A binder for this site on an N-acetyltransferase from Alcaligenaceae has to cover a largely greasy surface that is also dotted with polar groups. Aliphatic and aromatic side chains from helices and strands offer carbon to pack against, but tyrosine hydroxyls, a histidine and several charges lie among them, and burying such groups without a partner costs energy.

Target sequence: MLFTDDSVIGPWVCERVGGIWPQGRGKAIGRIRDGRIVGGILYEDFNGANVMCHIAGDGPHWLNKEFLWAIFHYPFEYLKATRMTAPVASVNGPCRKFVEHLGFVEECAMKDAHPQGDIIIYRMLATDCRWLELKNGKR

The starting design was a helical minibinder of 85 residues: SNEEVSRQLIESLDAIIFIEQFAPDDPEKMRIAREAKVQQARLSERFDRDGSLSEADKEELRRILALLLRVAEEARREAEARRRQ

Every structure and binding outcome here came from prediction, and none was measured. Each candidate was made from the running best and compared with it.

## Candidate 1: position 44

The substitution was S to A at position 44, in the binder's second helix, where the serine rested against target M1. Predicted binding was weaker, and the starting design stayed. The variant could not be placed confidently on the target. Alanine removes only a hydroxyl, and the serine's contacts did not explain why that mattered.

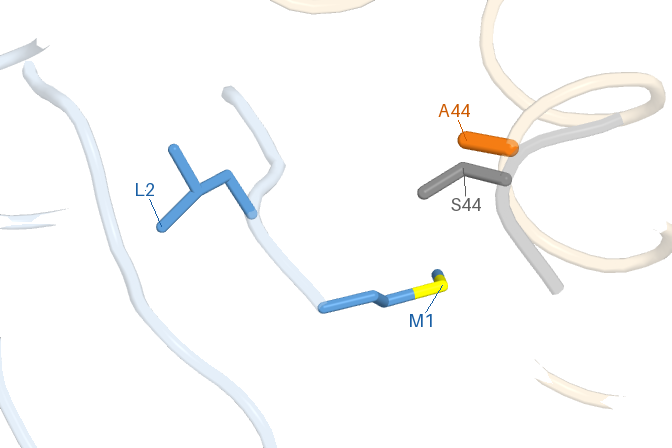
S to A at position 44 near target M1 and L2, with the old side chain gray, the new one orange and target residues blue. Only one of the repeated predictions is pictured each time, with dashes for its possible hydrogen bonds; some don't hold up in repeat predictions, and the text doesn't count them.

## Candidate 2: position 37

Binder K37, also in the second helix, lay against target T4 and was changed to N. The calculation strongly disfavored this candidate, and it was dropped. No reliable binding arrangement emerged. Losing lysine's reach or charge may have mattered in this setting, though there were no dependable contacts to check.

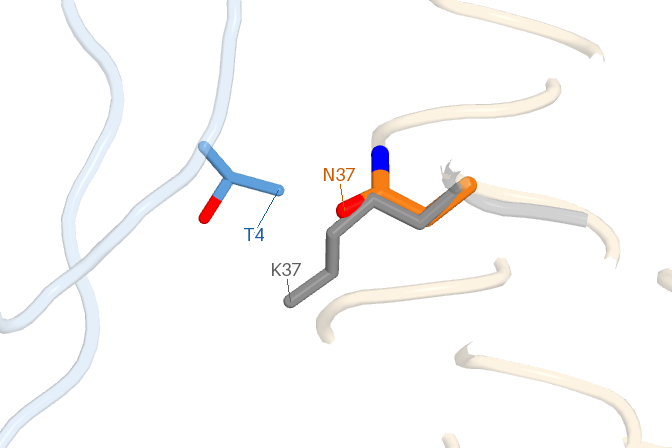
K to N at position 37 near target T4, with the variant overlaid on the earlier design's pose.

## Candidate 3: position 13

Next came L to F at position 13, a first-helix residue nestled against target L2, F3 and T4. The variant was predicted to bind much worse and was set aside. Its placement was uncertain, but a rigid ring plausibly needed more room than this strand and loop allowed.

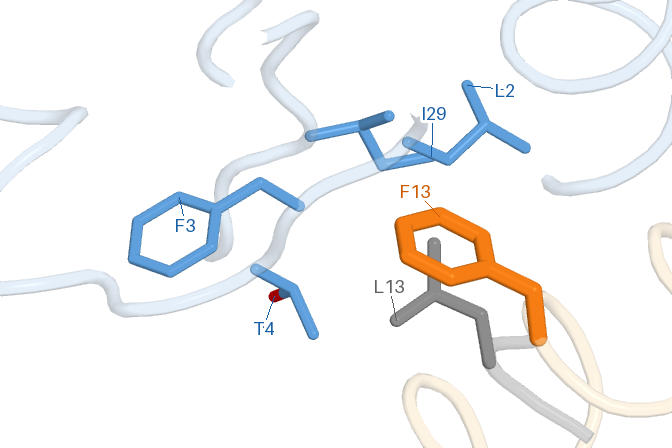
L to F at position 13, with target L2, F3, T4 and I29.

## Candidate 4: position 41

In the second helix, A to Y at position 41 replaced a methyl group that only grazed target M1. The modelled interaction got stronger, and this became the running best. The tyrosine packed against target M1 and F3, suggesting that its ring covered hydrophobic surface beyond alanine's reach.

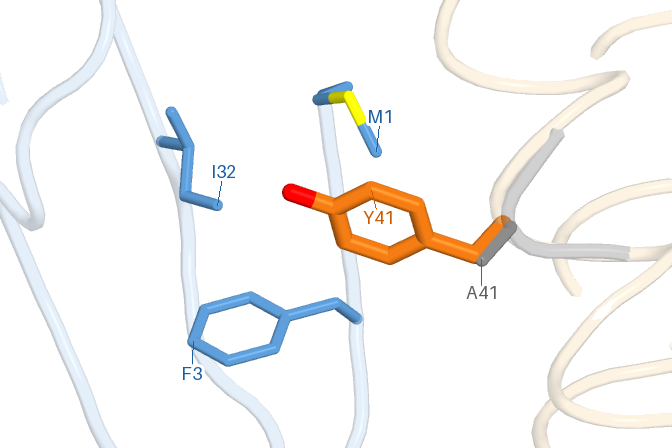
A to Y at position 41, with target M1, F3 and I32.

## Candidate 5: position 17

Binder I17, in the first helix, touched target T4, K27, I29 and Y74 before the substitution to M. Predicted binding was stronger, so M17 joined Y41 in the running best. Methionine kept those neighbors and also reached target Y43, while binder L13 lost touch with target L2. A longer, unbranched chain probably fitted farther into this recess.

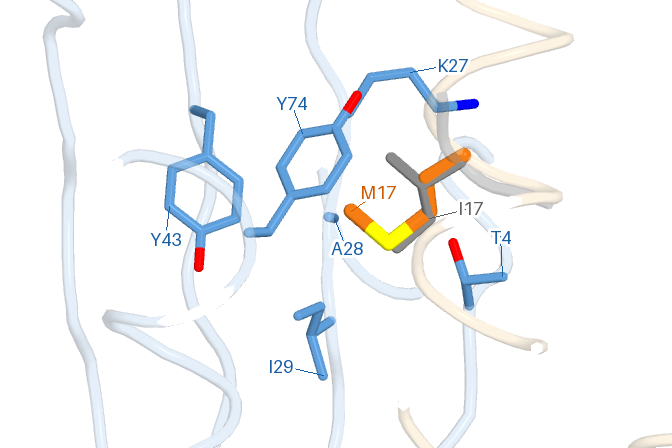
I to M at position 17, with target T4, K27, A28, I29, Y43 and Y74.

## Candidate 6: position 10

I to V at position 10 shortened a first-helix side chain that sat against target L2, E66, W69 and A70. Predicted binding was essentially unchanged, and I10 was retained. Valine gave up L2 and E66 but still met W69 and A70, which apparently provided enough nonpolar packing.

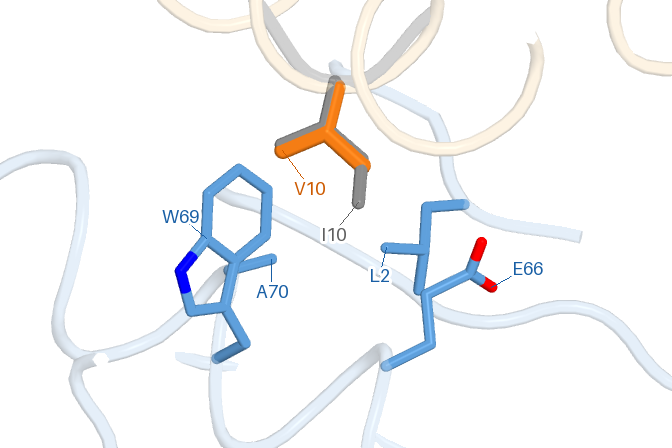
I to V at position 10, with target L2, E66, W69 and A70.

## Candidate 7: position 45

The substitution E to Q at position 45 removed a charge from a second-helix residue lying against target M1. The predicted effect was neutral, leaving the running best in place. Glutamine touched M1 too, so the contact probably relied on the carbon chain that both residues share.

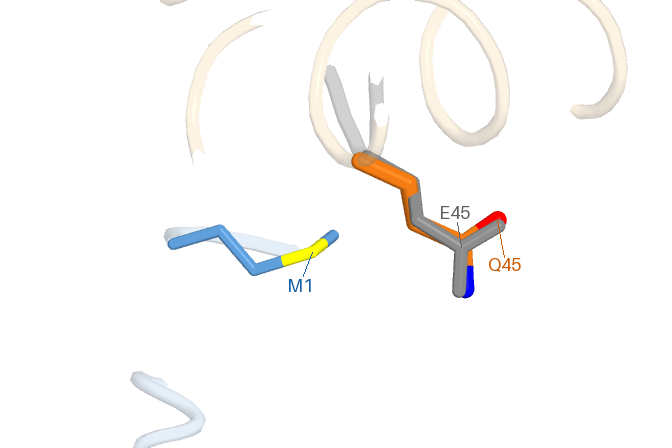
E to Q at position 45, with target M1.

## Candidate 8: position 62

R to E at position 62 reversed a charge in the third helix, where the arginine had no lasting contact with the target. The calculation showed no real preference, and R62 stayed. Glutamate made no lasting contact either, consistent with a position outside the interface.

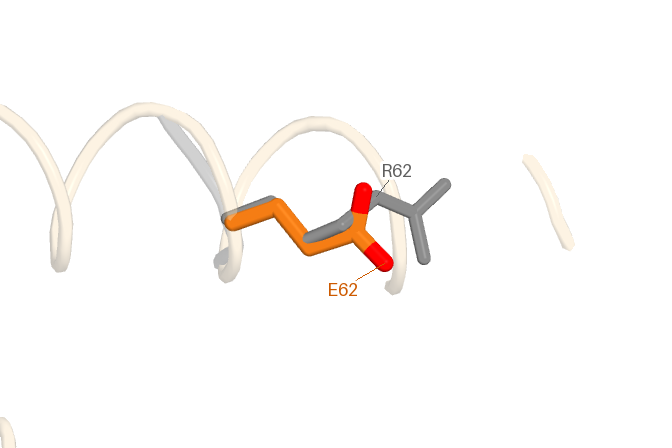
R to E at position 62, with no target residue close enough to be drawn.

## Candidate 9: positions 14 and 37

This candidate combined D to N at position 14 with K to N at position 37. Binder D14, in the first helix, had hydrogen-bonded to target H73 and packed against Y74 and Y78, while binder K37 had touched target T4. The pair was favored by the calculation, and both were carried forward.

N14 stayed against the tyrosines without the H73 bond, N37 hydrogen-bonded to the backbone of target T4, and binder E11 gained contact with target W69. A neutral amide may be easier to bury among aromatic rings than a carboxylate, and the backbone bond may have helped, but neither substitution could be credited alone. Since N37 had fared badly in the starting design, its effect seemed to depend on the surrounding sequence.

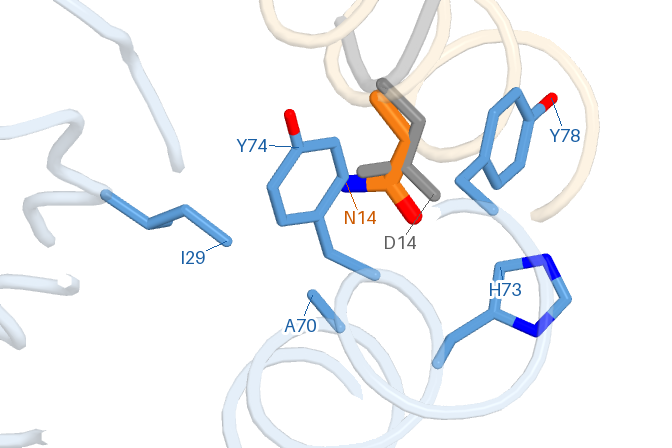
D to N at position 14, with target I29, A70, H73, Y74 and Y78.

## Candidate 10: position 45

E to Q at position 45 was tried on the updated running best, in which the glutamate still touched target M1. Predicted binding held level, and E45 remained. Glutamine again preserved the contact, further suggesting that the charge was dispensable.

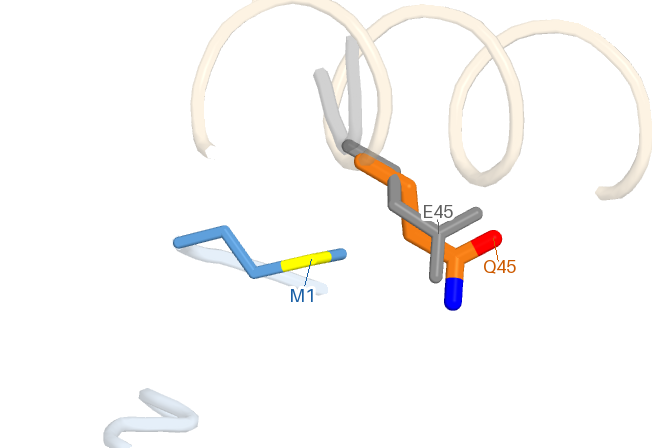
E to Q at position 45, with target M1.

## Candidate 11: position 10

I to T at position 10 put a hydroxyl where isoleucine had met target L2, E66, W69 and A70. The predicted effect was negative, and isoleucine was kept. Threonine held all but L2. Binder S6 gained a hydrogen bond to target E66, but binder E11 lost its bond and packing with target H73, and binder E3 left target N136. Similarly sized valine had also lost L2 without a penalty, so polarity was the likelier cause.

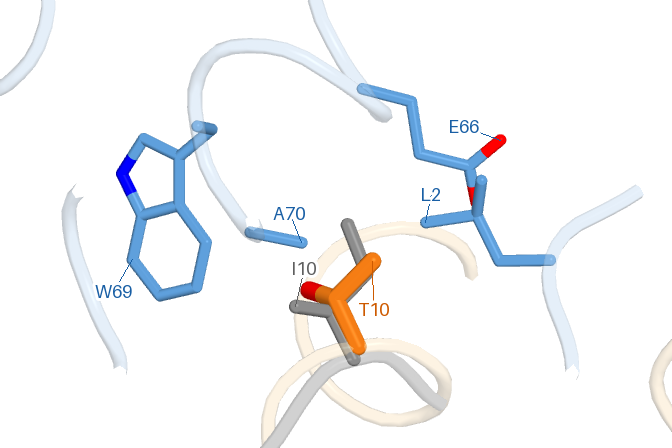
I to T at position 10, with target L2, E66, W69 and A70.

## Candidate 12: positions 18 and 44

F to Y at position 18 was paired with S to L at position 44. Binder F18, in the first helix, packed against target Y78 and L79 and had a backbone hydrogen bond with Y74. Binder S44 now only brushed target M1 and L2. Predicted binding was far weaker, and neither substitution was kept. The model found no trustworthy placement. A buried hydroxyl at 18 or crowding at 44 could have been responsible, and the two could not be separated.

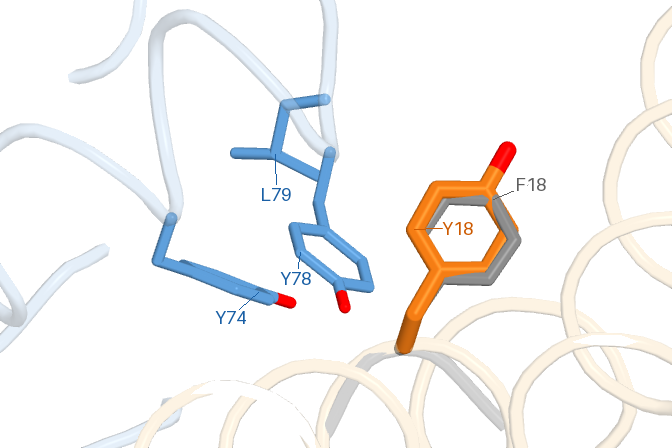
F to Y at position 18, with target Y74, Y78 and L79.

## Candidate 13: position 17

The substitution was M to L at position 17, where methionine contacted target T4, K27, I29, Y43 and Y74. The modelled interaction got weaker, so methionine stayed. Leucine lost Y43 while keeping the rest, and nearby contacts shifted, including loss of the backbone bond between binder F18 and target Y74. Both branched residues, isoleucine and leucine, had fallen short of Y43, supporting the inference that reach mattered.

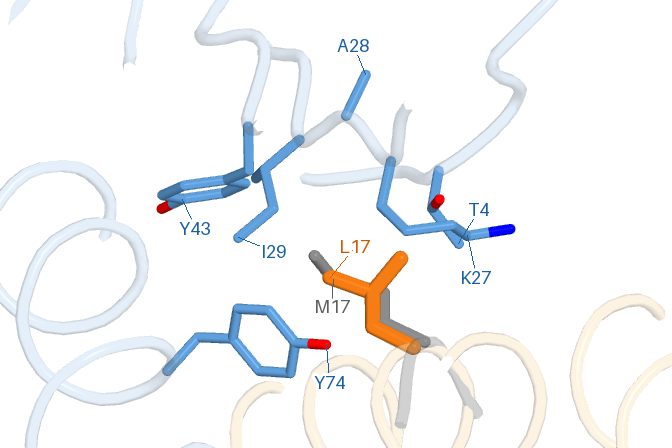
M to L at position 17, with target T4, K27, A28, I29, Y43 and Y74.

## Candidate 14: position 18

F to V at position 18 removed the ring that lay against target Y78 and L79. The variant was predicted to bind about as well, and F18 was retained. Valine packed against target Y74, Y78 and L79. The backbone bonds from binder positions 17 and 18 to Y74 disappeared, while binder N14 gained a bond to that tyrosine's backbone. A smaller hydrophobic residue apparently sufficed, perhaps because its neighbors adjusted.

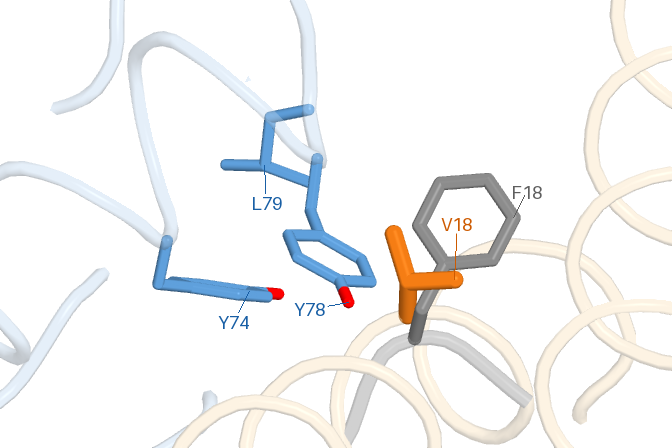
F to V at position 18, with target Y74, Y78 and L79.

## Candidate 15: positions 16 and 45

Here I to K at position 16 accompanied E to D at position 45. Binder I16, in the first helix, had only skimmed target T4, and binder E45 had rested on target M1. The calculation disfavored the pair, and it was discarded. K16 hydrogen-bonded to T4, but D45 scarcely reached M1. Binder I10 also lost target L2, and the backbone bonds from binder M17 and F18 to target Y74 vanished. The new bond may not have repaid the disturbed packing, though neither substitution was tested alone.

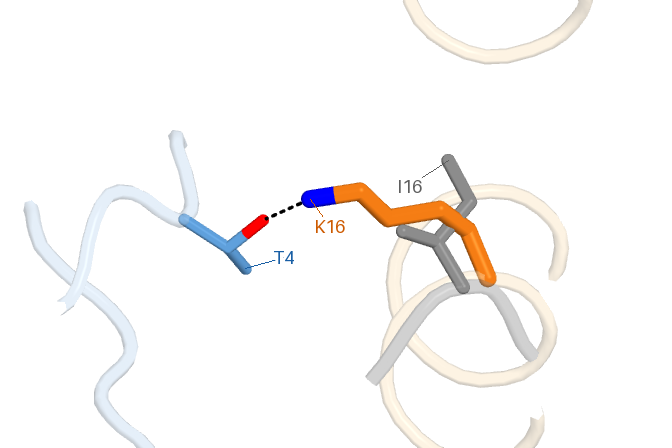
I to K at position 16, with target T4.

## Candidate 16: positions 15 and 45

A to S at position 15 was combined with E to L at position 45. Binder A15, in the first helix, had been at the fringe of target Y78, and binder E45 against target M1. Predicted binding hardly moved, and the running best stood. S15 hydrogen-bonded to Y78 and L45 packed against M1, while binder R7 met target W69 and binder R76 bonded to the Y78 backbone. These additions brought no net gain, possibly because polar groups at the rim merely traded partners with water.

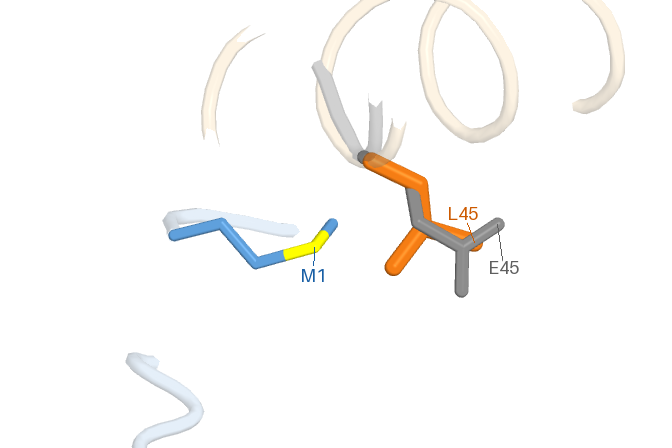
E to L at position 45, with target M1.

## The resulting design

Candidate 9 was the best overall, carrying N14, M17, N37 and Y41. It was predicted to bind far better than the starting design, with a confidently modelled interface.

Final sequence: SNEEVSRQLIESLNAIMFIEQFAPDDPEKMRIAREANVQQYRLSERFDRDGSLSEADKEELRRILALLLRVAEEARREAEARRRQ

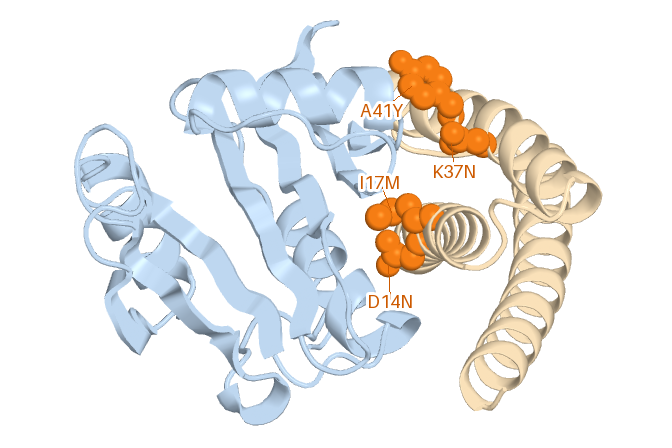
The final complex, with the target pale blue, the binder pale orange and the side chains that differ from the start as orange spheres.

## What the target wants

The predictions favored a first helix with well-fitted hydrophobic side chains. Binder position 10 suited isoleucine or valine against target W69 and A70, position 13 leucine against target F3 and T4, and position 17 methionine reaching target Y43. Position 18 accepted phenylalanine or valine against target Y78 and L79. Binder F22 covered target F46 and L79, while polar links ran from binder E11 to target H73 and Y78, E20 to target K27, and Q21 to target Y74, although these binder residues were never varied.

On the second helix, the predictions favored tyrosine at 41 over target M1, F3 and I32, and serine at 44. Asparagine at 37 was favored only alongside N14, with M17 and Y41 already present. Position 45 tolerated glutamate, glutamine or, alongside S15, leucine, and reversing the charge at 62 made little difference.

The calculations argued against threonine at 10, phenylalanine at 13, branched residues at 17, alanine at 44, and the pairs Y18 with L44 and K16 with D45. The clearest predicted gains came from reaching uncovered hydrophobic surface, whereas an extra hydrogen bond did not reliably help.